# Fitting a minibinder to the endoribonuclease YbeY

This site on endoribonuclease YbeY from Eubacteriales poses a mixed chemical problem. Hydrophobic side chains lie among acidic and basic ones, so a binder has to cover oily surface without stranding charges away from water. The candidate here is a 64-residue minibinder with two helices.

Target sequence: MKIVGDFDFEKLWDPDAYETMCEACVIACVQEQIPADRVEVSLTFVSEDEIRELNREYRGIDKPTDVLSFPQFEPDEVVPEEGPIFLGDVVICSDVCKRQAEEFGHSENREFTYLFVHSVLHLLGYDHMDENERRDMRNRENEILDKVMSELL

Starting binder: PKEYTEEEYKEIYAIKQKYLMKVIKAAKLSIEGGISEKEYKRRKRAIRREDREALMEVWRRSQQ

Modelled complex:
């Protein structure tokens, strides 16, 4: 599994951030019966002004957001049987994420990891349009987060 | 695991930026009422397919 981006992985919020994100993506893919060794995810960090503009243009919401996800597959679409699986794009606003970590009483490491897990589940076809979907997605997010955060201990 | 070269990573990133621009442009047209939601979904699927095809070509070259 690979995460592709134009940032310095060694200078993220945590020295092990890349490895933690990859482990989380592997767990999510295995649970969804997607061959994780073939999965690729694009990750980009943008400013608050940039994500506000993207959010306005993509969703019609003229406000900053913490993350935007761009799936490569429809929920009912079959992934390739061979070669790389280009799962999609994750766009994170670091400044919004840092404010949310402080607001929620979480470490930045936990909040960034949560947003990445949340995004990967969207790329895998999870949705949160109704209460049951929200609960299922949140339960899966917490399950994955518990695994990757405890492995760092 | 197979790593892309630095030039291949740059090429992949450029492809992804072009894809995002196309998807966002189509979404904006849908929001502004310039195309129907059905037409937006059709365009989004076509853009995704083109993006995957371009990325697959980089991957094939990386295997040589």
């Amino acid at each position: 599994m690979k995460i592709v981006g134009d940032f310095d992985f060694e200078k993220l919020w945590d020295p092990d951030a890349y490895e933690t994100m990859c482990e989380a993506c592997v767990i999510a893919c295995v649970q969804e019966q997607i061959p994780a060794d073939r999965v690729e995810v694009s990750l980009t960090f943008v400013s608050e002004d940039e994500i506000r503009e993207l959010n306005r243009e993509y969703r019609g919401i003229d406000k900053p957001t913490d993350v935007l996800s761009f799936p490569q597959f429809e929920p009912d679409e079959v992934v390739p049987e061979e070669g790389p699986i280009f799962l999609g794009d994750v766009v994170i606003c670091s400044d919004v994420c840092k404010r949310q970590a402080e607001e929620f009483g979480h470490s930045e490491n936990r909040e960034f990891t949560y947003l990445f897990v949340h995004s990967v589940l969207h790329l895998l076809g999870y949705d949160h349009m109704d209460e049951n979907e929200r609960r299922d997605m949140r339960n899966r997010e917490n399950e994955i987060l518990d695994k990757v955060m405890s492995e760092l201990l | 695991p197979k790593e892309y070269t630095e030039e291949e990573y740059k090429e992949i990133y450029a492809i992804k930026q072009k894809y995002l621009m196309k998807v966002i442009k189509a979404a904006k047209l849908s929001i502004e009422g310039g195309i129907s939601e059905k037409e937006y979904k059709r365009r989004k699927r076509a853009i995704r397919r083109e993006d995957r095809e371009a990325l697959m070509e980089v991957w094939r070259r990386s295997q040589q």

All structures and binding effects below come from computation, and only experiments could confirm them. Each variant makes substitutions in the baseline, meaning the best binder so far, and is compared with it.

## Y13K

The binder's Tyr13, in helix 1, rests against the target's Asp6. How does lysine fare beside that acid?

Result: Predicted binding is about the same, and the baseline stays. Lys13 forms a salt bridge with Asp6, but the attraction may only repay the cost of shedding water.

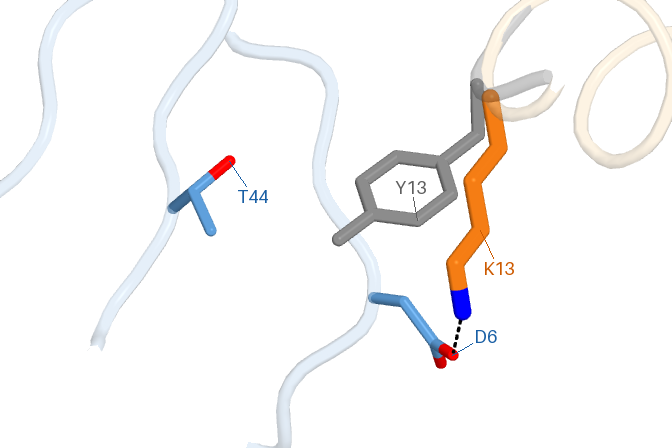
Y13K, with the old side chain gray, the new one orange and the target's Asp6 and Thr44 blue. Dashes in these pictures mark polar contacts in a single prediction; some don't hold up in repeat predictions, and the text doesn't count them.

## D51H and W59V

In binder helix 2, Asp51 hydrogen-bonds to the target's Gln72, and Trp59 covers its Gly83 and Pro84. What happens with histidine and valine?

Result: The variant is predicted to bind far worse and cannot be placed reliably. Losing a broad ring against proline is a plausible cause, though neither substitution is tested alone.

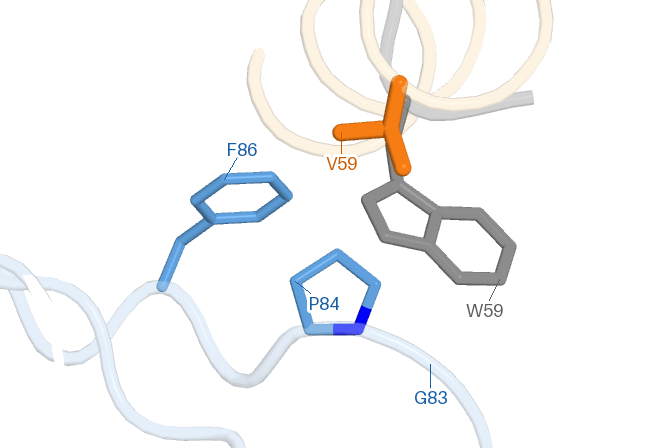
W59V beside the target's Gly83, Pro84 and Phe86.

## K28L

The binder's Lys28, in helix 1, meets the target's Glu57 through a salt bridge and a backbone-to-backbone hydrogen bond. Does swapping its charge for leucine matter?

Result: Modelled stability hardly changes, and lysine is kept. Leu28 retains the backbone bond and still leans on Glu57, suggesting that the salt bridge adds little.

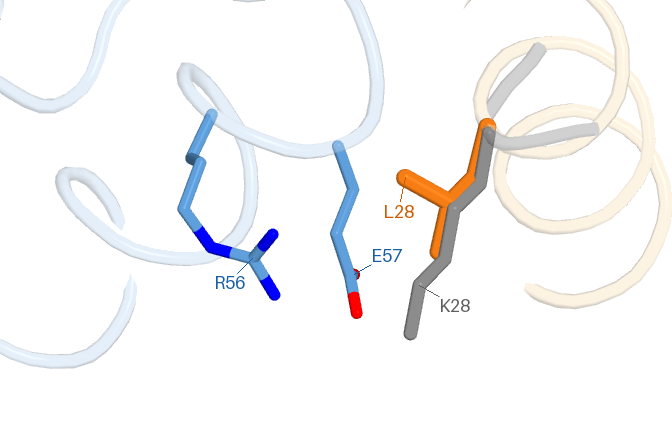
K28L with the target's Arg56 and Glu57.

## R48K and W59A

Binder Arg48, in helix 2, hydrogen-bonds to the target's Pro71 backbone, touches Gln72 and pairs with Glu74. What if it becomes lysine while binder Trp59, over the target's Gly83 and Pro84, becomes alanine?

Result: The pair is predicted to destabilize the complex greatly, leaving no trustworthy arrangement. Lysine keeps the charge whereas alanine discards the whole ring, so suspicion falls on W59A, without proof.

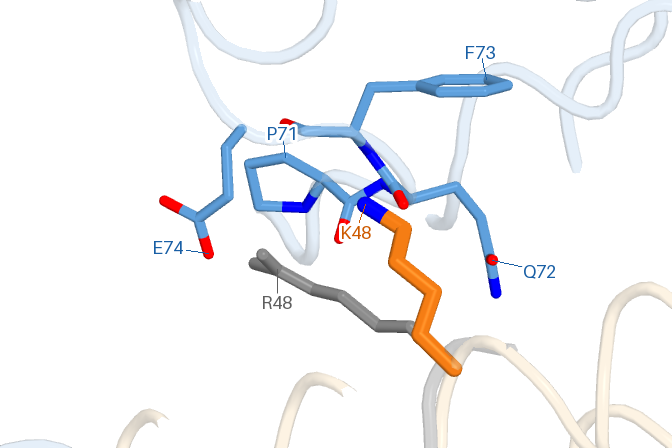
R48K laid onto the earlier design's pose, with the target's Pro71, Gln72, Phe73 and Glu74.

## Y4V and A27M

Binder loop residue Tyr4 touches the target's Lys2 and hydrogen-bonds to its Glu40, while Ala27 in helix 1 sits against the target's Tyr58. What comes of shrinking the first and enlarging the second?

Result: Much worse binding is predicted, with the binder's placement uncertain. Methionine may crowd Tyr58, but the valine could also be responsible.

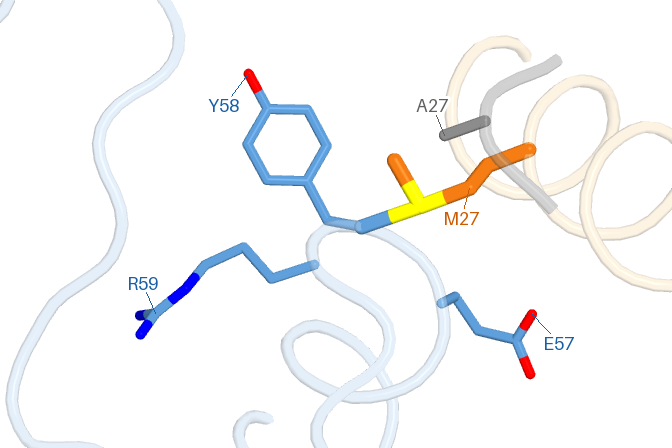
A27M near the target's Glu57, Tyr58 and Arg59.

## Y4M

What if methionine alone replaces binder Tyr4, removing the ring and hydroxyl that meet the target's Lys2 and Glu40?

Result: This variant is predicted to bind better and becomes the baseline. Met4 only grazes Glu40, but binder Tyr9, Ile12 and Tyr13 gain contacts with the target's Lys2, Phe86 and Val4, respectively. A flexible side chain may let helix 1 settle more snugly.

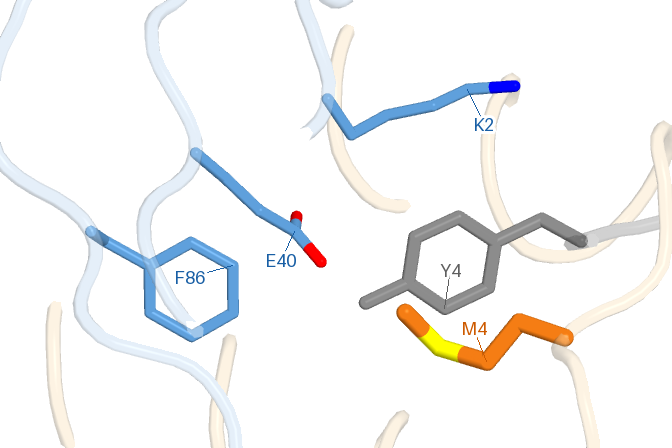
Y4M with the target's Lys2, Glu40 and Phe86.

## I31D

Late in helix 1, binder Ile31 lies against the target's Arg59 and Gly60. How does aspartate do near that arginine?

Result: The substitution is predicted to destabilize the complex severely. Asp31 merely brushes Gly60 and forms no salt bridge, so it probably sacrifices hydrophobic contact for nothing.

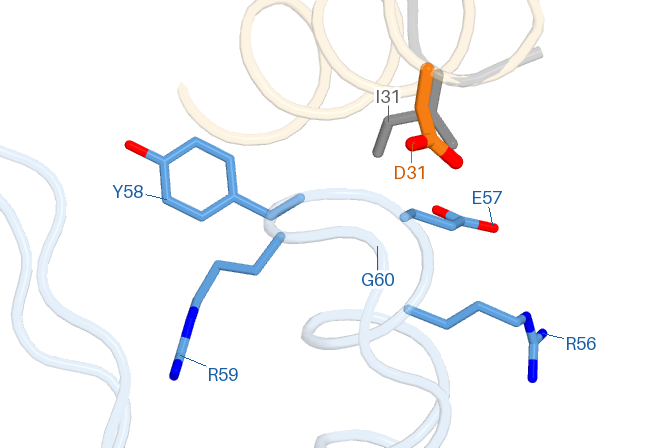
I31D beside the target's Arg56 through Gly60.

## Y13H and R48K

Binder Tyr13 now spans the target's Val4, Gly5 and Asp6 and hydrogen-bonds to its Thr44. Binder Arg48 engages the target's Pro71, Gln72 and Glu74. Can histidine and lysine stand in for them?

Result: The variant is predicted to bind worse. His13 makes no lasting contact, while Lys48 keeps the polar links but loses the packing against Gln72. Either smaller side chain could account for the decline.

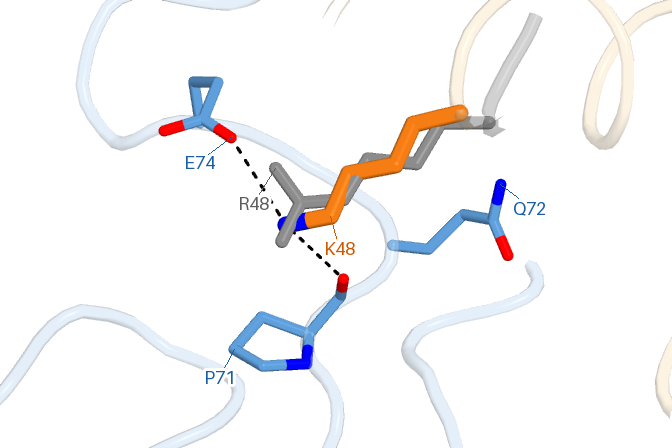
R48K with the target's Pro71, Gln72 and Glu74.

## I31V and D51A

Binder Ile31 contacts the target's Arg59 and Gly60, whereas binder Asp51 now only skims the target's Gln72. What does trimming both do?

Result: Predicted binding is far worse. Val31 keeps just Gly60, and Ala51 hardly reaches Gln72. Binder Lys16 loses its salt bridge to the target's Asp89, and binder Arg48 and Arg52 each lose a contact with Gln72, which suggests a disturbed polar network.

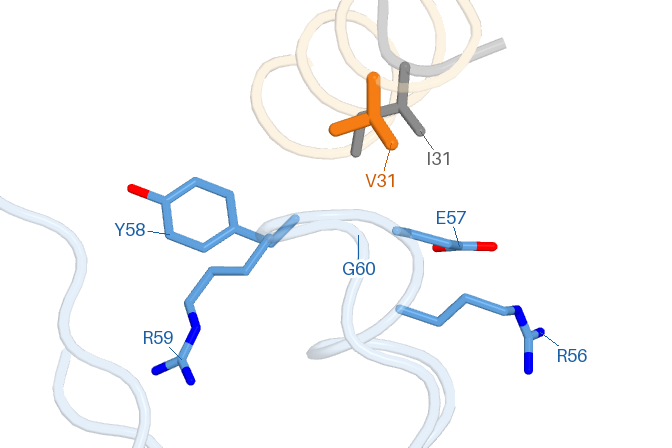
I31V beside the target's Arg56 through Gly60.

## Y40F and A54L

In binder helix 2, Tyr40 lightly touches the target's Tyr58, and Ala54 has no regular partner on the target. Do the more hydrophobic phenylalanine and leucine make a difference?

Result: The complex is predicted to be about as stable, so the baseline stands. Neither new residue consistently reaches the target, which likely explains the indifference.

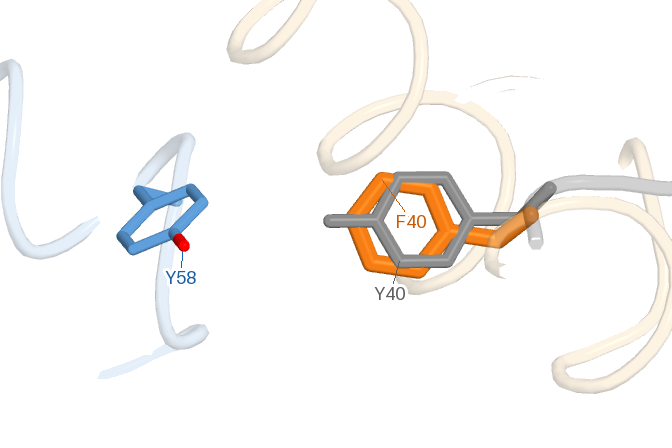
Y40F near the target's Tyr58.

## K28E

Binder Lys28 pairs with the target's Glu57, whose neighbor is Arg56. What does reversing the lysine's charge do?

Result: Worse binding is predicted. Glu28 keeps the backbone hydrogen bond and gains a salt bridge to Arg56, but sits close to Glu57. Since neutral leucine is tolerated here, repulsion is a likelier cause than the missing positive charge.

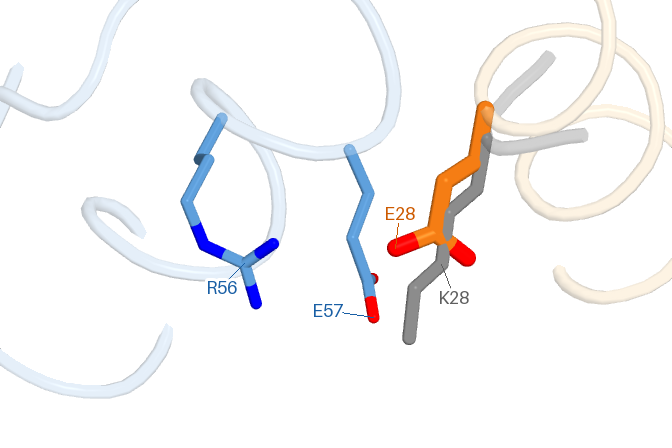
K28E with the target's Arg56 and Glu57.

## M4K and Q17R

Binder Met4 is in slight contact with the target's Glu40, and Gln17 in helix 1 hydrogen-bonds to the target's Thr44. How do two added positive charges fare?

Result: Together they are predicted to destabilize the complex. Lys4 forms a salt bridge with Glu40, but Arg17 loses the hydrogen bond and binder Tyr9 leaves the target's Lys2. Those losses may outweigh the new ion pair.

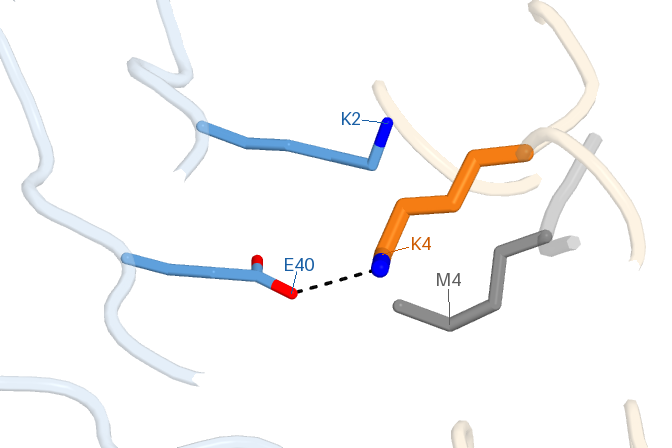
M4K with the target's Lys2 and Glu40.

## Y9R

Early in helix 1, binder Tyr9 lies across the target's strand residues Lys2 and Val4. What happens with arginine, given the target's Glu40 nearby?

Result: The variant is predicted to bind much worse. Arg9 pairs with Glu40 but presses its charge close to Lys2, and binder Tyr13 loses its hold on the target's Val4 and Thr44. A charge seems poorly suited to this spot.

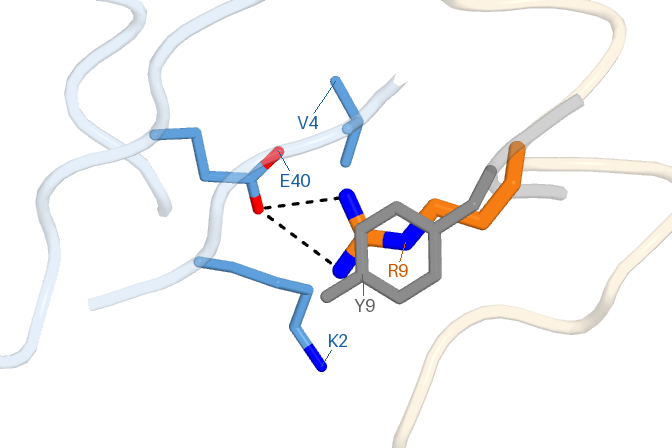
Y9R with the target's Lys2, Val4 and Glu40.

## A54V

Binder Ala54, in helix 2, makes no persistent contact with the target. Does a branched valine change anything?

Result: Predicted binding is essentially unchanged, and alanine stays. Although binder Tyr19 picks up a contact with the target's Asp89, Val54 remains outside the interface, presumably why it matters so little.

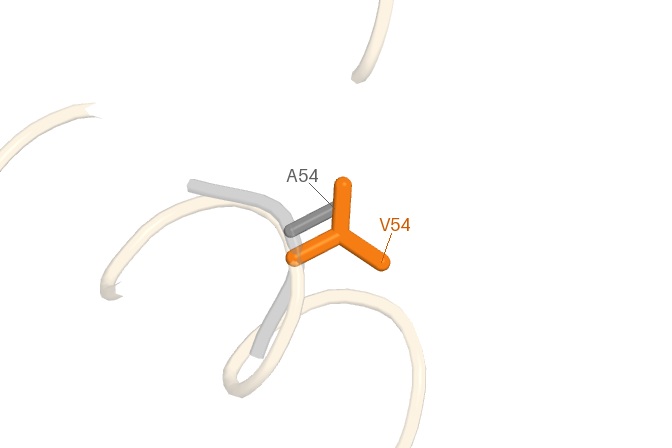
A54V, with no target residue close enough to draw.

## Y9D and I12Y

In binder helix 1, Tyr9 covers the target's Lys2 and Val4, and Ile12 meets the target's Phe86. What follows from an acid at the first position and a ring at the second?

Result: The pair is predicted to destabilize the complex sharply. Asp9 forms a salt bridge with Lys2, while Tyr12 touches Val4 and Phe86 and hydrogen-bonds to the target's Glu40. These contacts do not explain the drop, though lost hydrophobic bulk at position 9 might.

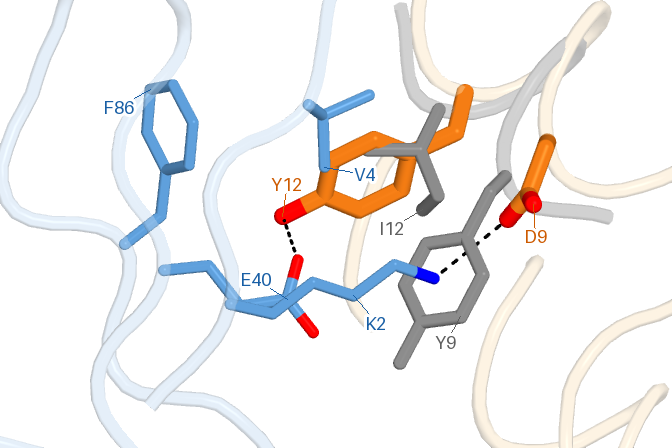
Y9D and I12Y with the target's Lys2, Val4, Glu40 and Phe86.

## I24F

Binder Ile24, in helix 1, nestles among the target's Glu57, Tyr58 and Phe70. How does phenylalanine suit these partly aromatic surroundings?

Result: The variant is predicted to bind far worse. Phe24 touches the target's Leu54, Tyr58 and Phe70, and binder Lys28 loses its salt bridge to Glu57. That bridge appears dispensable in K28L, so the likelier problem is a ring bulky enough to shift the helix.

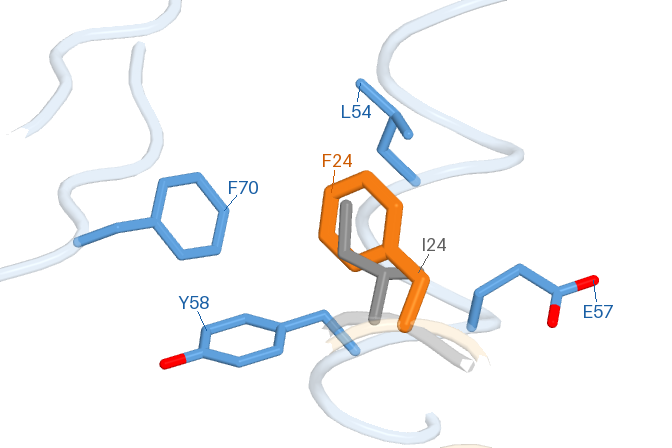
I24F among the target's Leu54, Glu57, Tyr58 and Phe70.

## D51A and L55R

In binder helix 2, Asp51 grazes the target's Gln72, and Leu55 rests on its Phe86. What do alanine and arginine do there?

Result: They are predicted to destabilize the complex greatly, and no dependable binding geometry emerges. Arginine may spoil a hydrophobic contact, but D51A also appears in another poor variant and could share the blame.

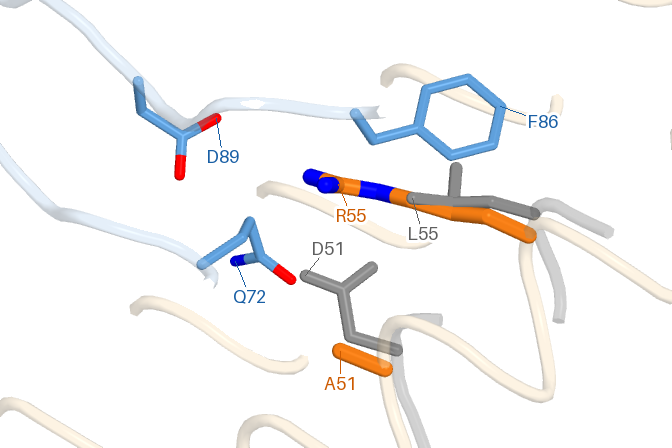
L55R and D51A with the target's Gln72, Phe86 and Asp89.

## I31V and D51E

Binder Ile31 touches the target's Arg59 and Gly60, and binder Asp51 scarcely reaches the target's Gln72. What if the first loses a carbon and the second gains one?

Result: The pair is predicted to stabilize the complex, and both substitutions join the baseline. Val31 contacts Gly60, and Glu51 hydrogen-bonds to Gln72 despite lying near the target's acidic Asp89. Binder Lys44 takes over from Arg48 in pairing with the target's Glu74, and binder Arg45 gains salt bridges to the target's Asp76 and Glu77.

Only position 51 separates this variant from I31V with D51A, so glutamate is strongly favored over alanine, probably for its polar reach. Whether valine itself helps is unknown.

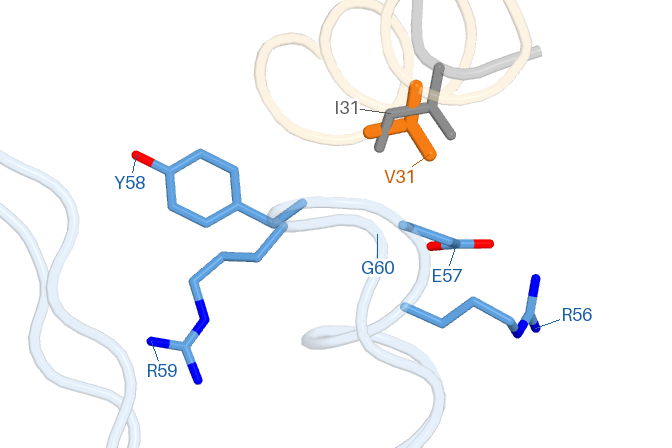
I31V beside the target's Arg56 through Gly60.

## Y9L

Binder Tyr9 now hydrogen-bonds to the target's Glu40 as well as touching its Lys2 and Val4. Can leucine do the same job?

Result: The variant is predicted to bind about equally well, and tyrosine is retained. Leu9 contacts only Lys2, which suggests that uncharged bulk matters more here than the ring or its hydroxyl.

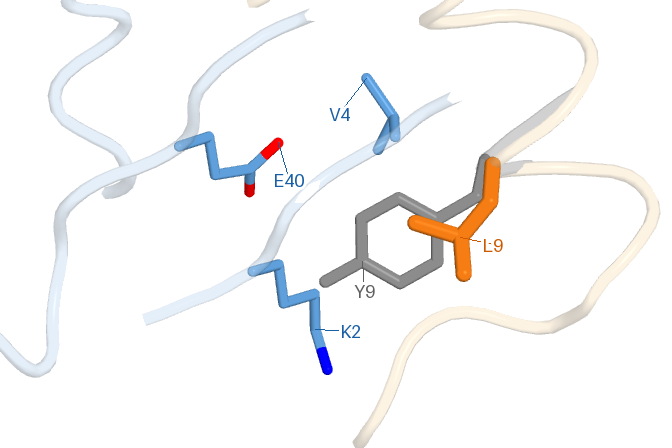
Y9L with the target's Lys2, Val4 and Glu40.

## Y4M, I31V and D51E together

The best design of the series carries these three substitutions. It is predicted to bind far better than the starting binder, with a confidently modelled interface.

Final binder: PKEMTEEEYKEIYAIKQKYLMKVIKAAKLSVEGGISEKEYKRRKRAIRREEREALMEVWRRSQQ

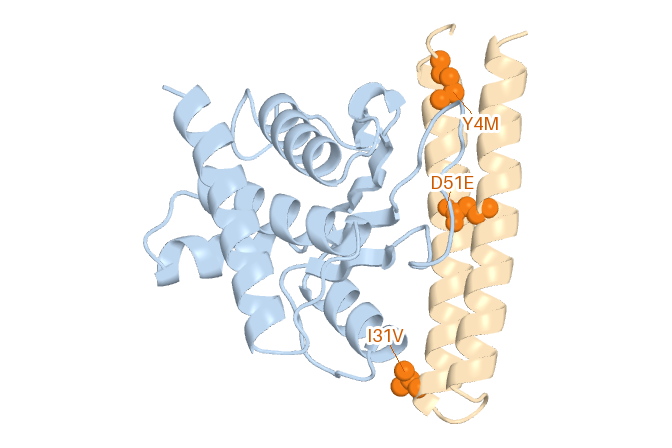
The final complex, with the target pale blue, the binder pale orange and the side chains changed by Y4M, I31V and D51E as orange spheres.

## What this target wants from a binder

Along binder helix 1, the predictions favor uncharged side chains of suitable size: tyrosine or leucine at 9 against the target's Lys2, isoleucine at 24 against its Leu54 and Phe70, and isoleucine or valine at 31 against its Gly60. In the best model, binder Tyr13 and Gln17 also hydrogen-bond to the target's Thr44, and binder Lys16 pairs with the target's Asp89. In the preceding loop, methionine is preferred to tyrosine at 4.

Along helix 2, they favor glutamate at 51 for the target's Gln72. The best model adds basic residues at 44, 45, 48 and 52 facing the target's Glu74, Asp76, Glu77 and Asp89, while binder Leu55, Met56 and Trp59 cover the target's loop around Pro84 and Phe86.

The predictions argue against arginine at binder position 9, acids at 28 or 31, and phenylalanine at 24. Paired substitutions warn, less certainly, against enlarging Ala27, shrinking Trp59, charging Leu55 or placing alanine at 51. Across these models, a new salt bridge is seldom worth the loss of a well-fitted hydrophobic contact.